A binder at this site has to cover exposed methionine, isoleucine and leucine side chains while satisfying the charged and polar groups crowded around them. The target was the calponin-homology domain of human spectrin beta chain, non-erythrocytic 1, and the binder was a nanobody.

Target sequence: AVQKKTFTKWVNSHLARVSCRITDLYTDLRDGRMLIKLLEVLSGERLPKPTKGRMRIHCLENVDKALQFLKEQRVHLENMGSHDIVDGNHRLTLGLIWTIILRFQ

Starting nanobody: EVQLVESGGGLVQPGGSLTLSCAASGFSISNYEMAWYRQAPGKKRELVAGVDIGGDTSYMDSVKGRFTISRDNAKNSVYLQMNSLRAEDTAVYYCAAVPGYSHASSRYYWGQGTLVTVSS

Co-folded model of the target and the binder:
Amino acid sequence: AVQKKTFTKWVNSHLARVSCRITDLYTDLRDGRMLIKLLEVLSGERLPKPTKGRMRIHCLENVDKALQFLKEQRVHLENMGSHDIVDGNHRLTLGLIWTIILRFQ
Amino acid sequence: EVQLVESGGGLVQPGGSLTLSCAASGFSISNYEMAWYRQAPGKKRELVAGVDIGGDTSYMDSVKGRFTISRDNAKNSVYLQMNSLRAEDTAVYYCAAVPGYSHASSRYYWGQGTLVTVSS
């Protein structure tokens, strides 16, 4: 509960620079689009353009773009796949955000 | 054993039509989102069309209005109707089954592919 609130505030502090905001950490990262935006803001690099659409396959494609970028940055993502984020897995979503915080803070 | 087998590829003139089929065995497609991808030589594999469990469809911009994806759960098969074909549609087309919410693996299941060549 406290980690969710703290991580949400951290994410929104960066997303504000591109006029974006999330409300629920476990729901609003599922489509991968906010993750891509967050990583672009944090890194200053362009990631692959998000795939349009709201189907599960589109969400999986977009989360994979974010996770692949992190792997190219040599960030370790052991025991995590795109489906974990798309399905809103609480522990793995928190773990992903914590990993991003550690890499980019 | 899970298997996806594509068929229906071939040589066709610009403006022509083809129907691709994908027959699944070893599992029921009724619980999977199904998709067609394509890969042209020297290019990345790209998502062409998808159909979810409820039958809703989605298409990449360049094929909208020309391609139609459909599923027939009773025949355990997925189809791609391709109309108004263009040279840029030349590629190997792959059928894929997208992992569902109840699966432990993030792994897609892929067919071997069927070649579509659009040439004058």

All structures and outcomes here were computed, not measured. Numbering runs sequentially along each chain rather than following an antibody scheme. Each round edited the best nanobody so far, the incumbent, and was compared with it.

## Round 1

D52G/S58A/V98T changed three contacting residues: D52 lay against target M55, S58 hydrogen-bonded to target H58, and V98 rested on target I57. The combination was expected to weaken the complex greatly. No reliable binding arrangement emerged, so no single edit could be blamed. The starting design remained the incumbent.

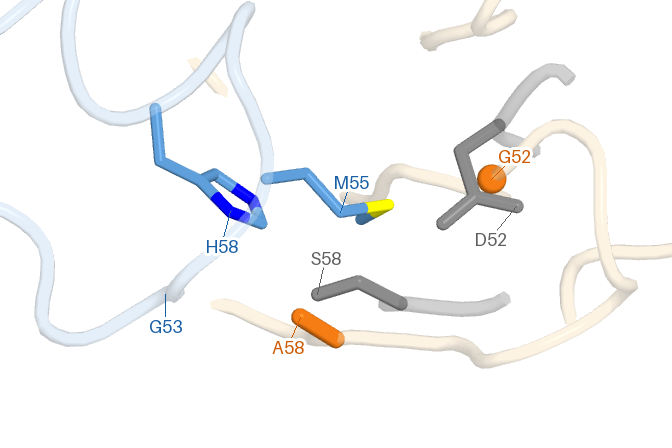
S58A and D52G, with old side chains in gray, new ones in orange, and target G53, M55 and H58 in blue. Dashes in these pictures mark polar contacts in a single prediction; a bond that most other predictions lack is treated as absent in the text.

## Round 2

E33Y/T57V/S105K replaced a CDR1 glutamate that contacted target M55 and R56 and hydrogen-bonded to the backbone of target R56 and I57. T57 had no consistent partner, and S105 grazed target H83. Computed binding was far weaker, with no dependable placement. Losing a carboxylate suited to accepting backbone hydrogen bonds was a plausible cause.

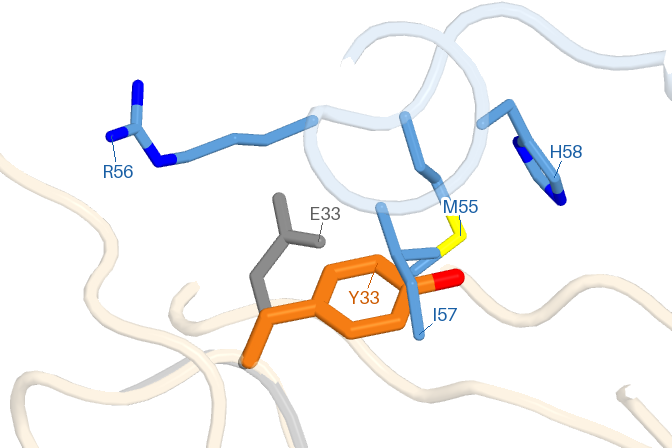
E33Y overlaid on the earlier pose, with target M55, R56, I57 and H58.

## Round 3

S106Y/Y108R altered CDR3, where S106 had no lasting contact and Y108 leaned on target I57. This sequence was predicted to bind more tightly and became the incumbent.

Y106 now met target H83, while R108 lay along target L60 and formed a salt bridge with target D64. Framework Y37 also gained packing against target E61. The added aromatic surface, the charge pairing or both may have helped.

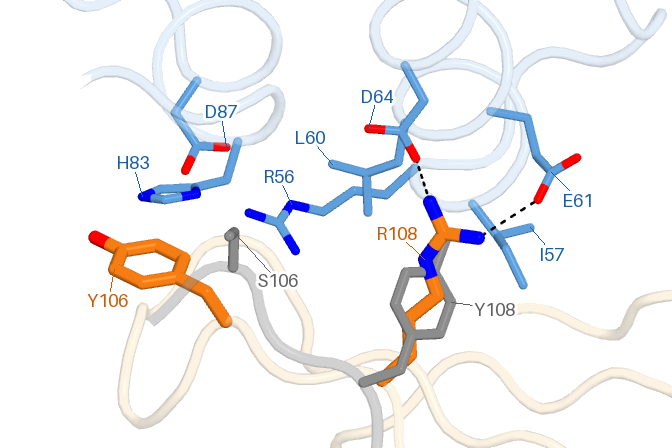
S106Y and Y108R among target residues including I57, L60, D64 and H83.

## Round 4

E33R/S58Y/Y106S changed the backbone-binding glutamate, a serine now only brushing target K52, M55 and H58, and the tyrosine on target H83. A much weaker complex was expected, and its geometry was uncertain. Arginine probably could not replace the glutamate's hydrogen bonds and might have repelled target R56, while serine gave up the ring at 106.

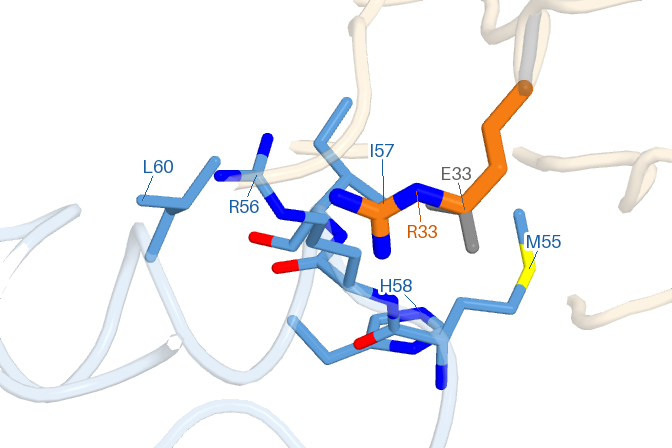
E33R overlaid on the earlier pose, with target M55, R56, I57, H58 and L60.

## Round 5

Before A35R/Y101V/Y106W, A35 just reached target I57, Y101 contacted target R56 and V86, and Y106 met target H83. Modelled binding fell sharply, leaving no trustworthy pose. A long, charged arginine may have crowded target I57, although either tyrosine replacement could also have mattered.

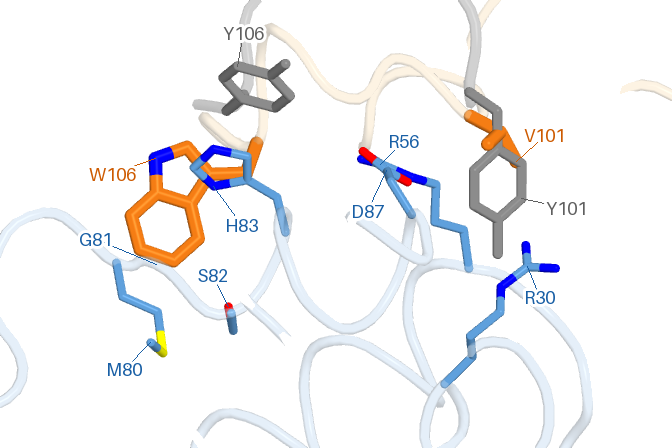
Y101V and Y106W overlaid on the earlier pose, with target residues including R30, R56, H83 and D87.

## Round 6

G100D/R108F replaced a glycine skimming target R56 and the arginine engaging target L60 and D64. The sequence was predicted to bind far more loosely and could not be placed reliably. Phenylalanine cannot form a salt bridge, and aspartate may have strained the loop at 100.

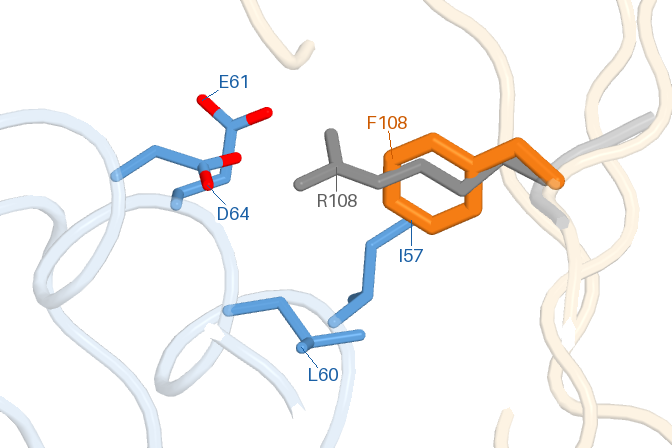
R108F overlaid on the earlier pose, with target I57, L60, E61 and D64.

## Round 7

E33Y/V51M/H103N changed the glutamate on the target backbone, a valine in slight contact with target M55, and a histidine with no regular partner. The complex was expected to be much weaker, with no clear arrangement. E33Y had now fared similarly with different companions, which suggested that the glutamate mattered.

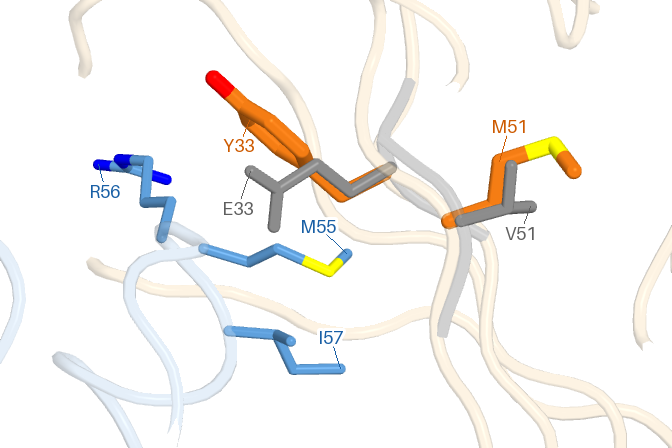
E33Y and V51M overlaid on the earlier pose, with target M55, R56 and I57.

## Round 8

E33F/G50W/H103R revisited E33 and H103 together with G50, which lightly touched target M55. Computed binding was far weaker, and the pose was unresolved. A phenyl ring cannot reproduce the glutamate's hydrogen bonds, and tryptophan may have been too large beside the target methionine.

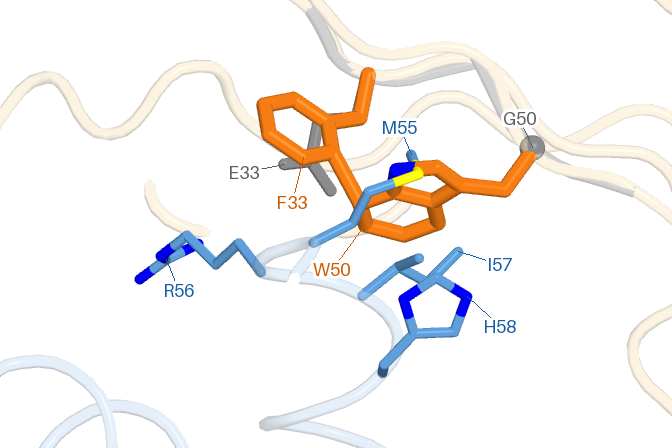
E33F and G50W overlaid on the earlier pose, with target M55, R56, I57 and H58.

## Round 9

V98L/Y101D changed the valine on target I57 and the tyrosine on target R56 and V86. This sequence was predicted to bind more loosely.

L98 reached target R56, I57 and L60, but D101 held no consistent contact, and binder R108 lost its salt bridge to target D64. The leucine's broader packing apparently did not offset those losses. The round 3 design remained the incumbent.

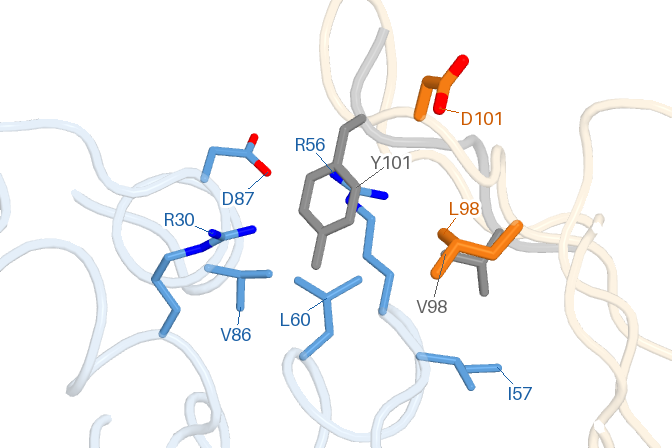
V98L and Y101D among target residues including R56, I57, L60 and V86.

## Round 10

T57G/S105G/R107T changed three residues that had no persistent target contact in the incumbent. The edits were expected to strengthen the complex and were carried forward.

G105 brushed target R56 and H83, while G57 and T107 stayed unengaged. These contacts did not explain the gain.

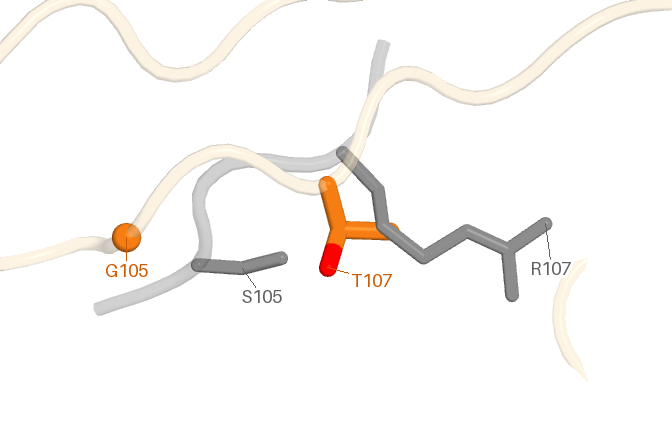
S105G and R107T, with no target residue close enough to be drawn.

## Round 11

Before G50A/D52S/G100A, G50 grazed target M55, D52 rested against it, and G100 skimmed target R56. Computed binding was tighter, making this the incumbent.

A50 and S52 both packed against target M55, while A100 still only brushed target R56. Binder S58 regained its hydrogen bond to target H58, binder L47 shifted from target I57 to E61, and binder R108 lost its bridge to target D64. An added methyl group beside the methionine plausibly improved the fit, though no edit was tested alone.

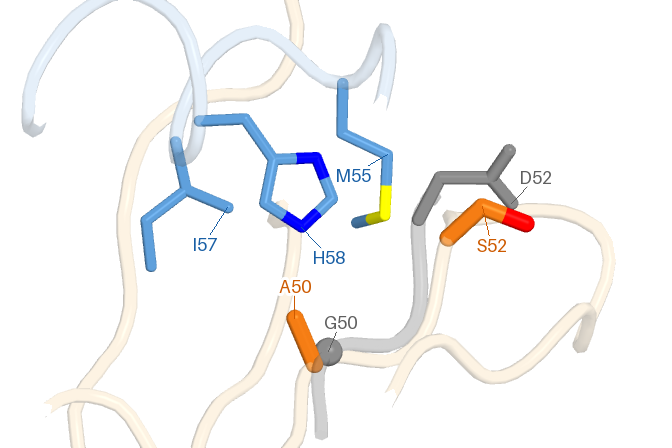
G50A and D52S with target M55, I57 and H58.

## Round 12

A100E/Y106L replaced the alanine near target R56 and the tyrosine that now covered target L60 and H83. The sequence was predicted to bind much more loosely, without a credible pose. Leucine may have been a poor substitute for the ring. As in round 6, an acid at 100 may also have fitted badly despite the nearby target arginine.

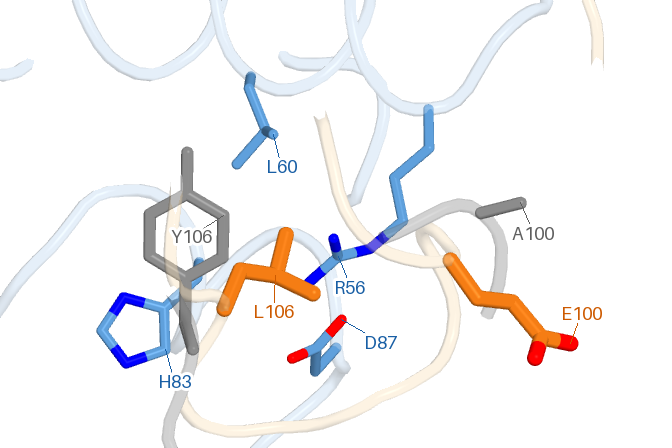
A100E and Y106L overlaid on the earlier pose, with target R56, L60, H83 and D87.

## Round 13

Y32L/I53T/P99D changed two residues without lasting target contacts and a proline whose backbone hydrogen-bonded to target R56. The edits were expected to weaken the complex severely, and no reliable placement emerged. Proline's rigidity may have held the CDR3 backbone in position for that bond.

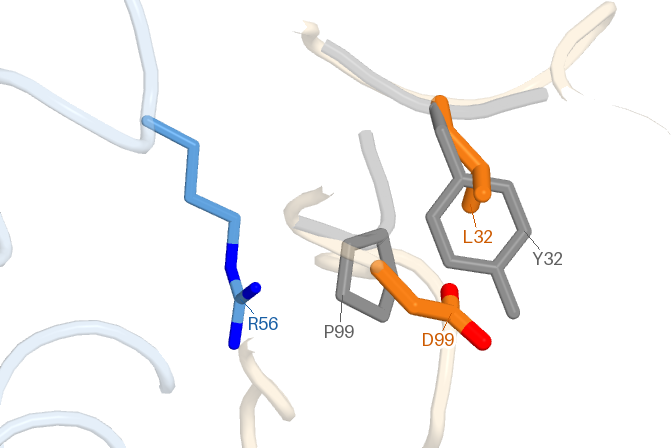
P99D and Y32L overlaid on the earlier pose, with target R56.

## Round 14

Y32L/P99D made the same changes to the unengaged tyrosine and the proline at target R56, but retained I53. Computed binding was again far weaker, with uncertain geometry. I53T was therefore not needed for the loss.

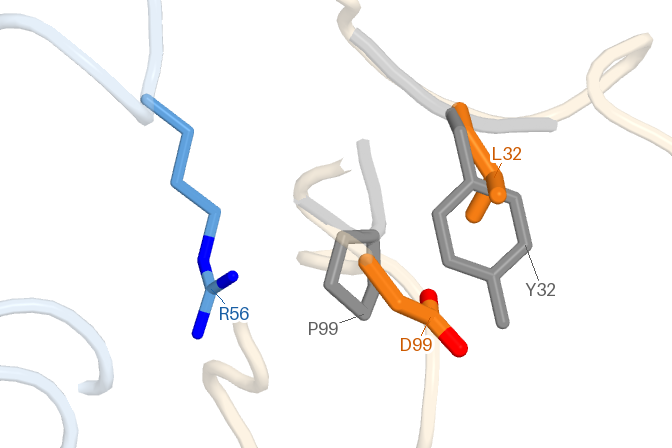
The Y32L/P99D pair laid onto the earlier pose beside target R56.

## Round 15

S30I/Y32L/P99D combined that pair with an edit at S30, which had no regular target partner. This sequence was also predicted to bind far more loosely, with no settled pose. The proline's contact made P99D the likelier cause, but it was never separated from Y32L, and Y32 could have supported the loops internally.

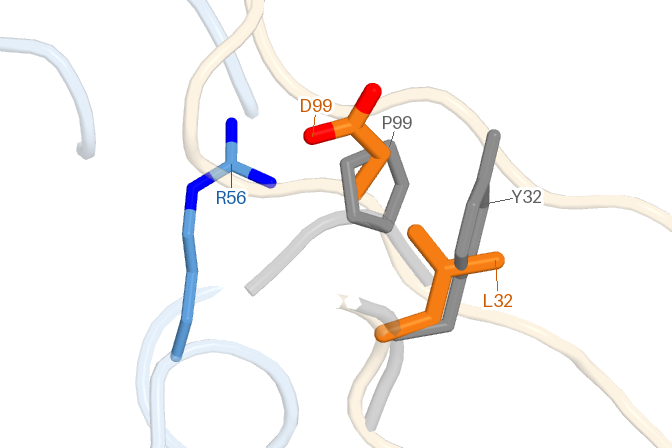
P99D and Y32L from this variant overlaid on the earlier pose, with target R56.

## Round 16

A50S/S102T changed the alanine on target M55 and a serine that now lay against target D87 and hydrogen-bonded to it. A much weaker complex was expected, and its arrangement was unclear. A hydroxyl may have suited the methionine poorly, or threonine's branching may have disturbed the bond to target D87.

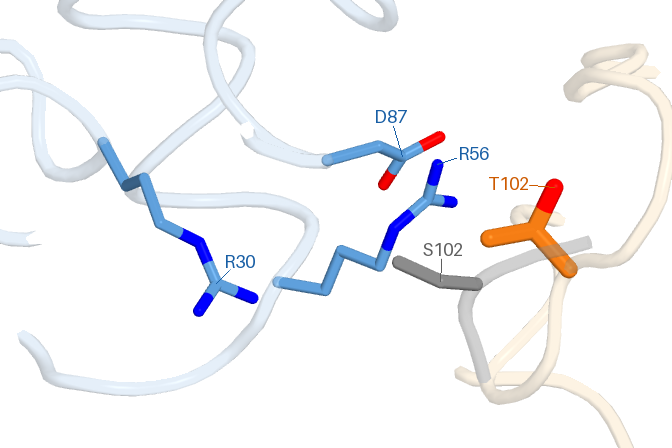
S102T overlaid on the earlier pose, with target R30, R56 and D87.

## The resulting design

The best design came from round 11 and carried G50A/D52S/T57G/G100A/S105G/S106Y/R107T/Y108R. Its predicted binding was far better than that of the start, with moderate confidence in the modelled interface.

Final sequence: EVQLVESGGGLVQPGGSLTLSCAASGFSISNYEMAWYRQAPGKKRELVAAVSIGGDGSYMDSVKGRFTISRDNAKNSVYLQMNSLRAEDTAVYYCAAVPAYSHAGYTRYWGQGTLVTVSS

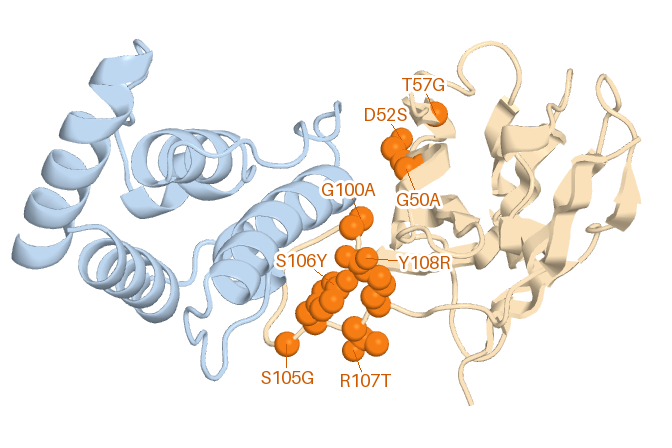
The whole final complex, with the target in pale blue, the binder in pale orange and side chains that differ from the start as orange spheres.

The predictions favored a binder centered on target M55, R56 and I57. Binder E33 supplied a carboxylate for the target backbone, small A50 and S52 fitted against the methionine, and P99 offered a backbone hydrogen bond to the arginine. Binder V98 and Y37 covered the isoleucine with nonpolar surface, while aromatic Y106 extended the packing to target L60 and H83.

Around that core, the favored partners were polar: binder Y37, S58 and S102 hydrogen-bonded to target E61, H58 and D87, respectively. Binder D61 paired with target K52, and binder R108 ended up paired with target E61, which binder L47 also contacted.

The predictions disfavored variants that replaced E33 or P99, added bulk at 35 or 50, placed acids at 99 through 101, or gave up Y106. Even the conservative A50S/S102T pair fared badly. Because every edit came with others, these preferences are firmer for the combinations than for any single position.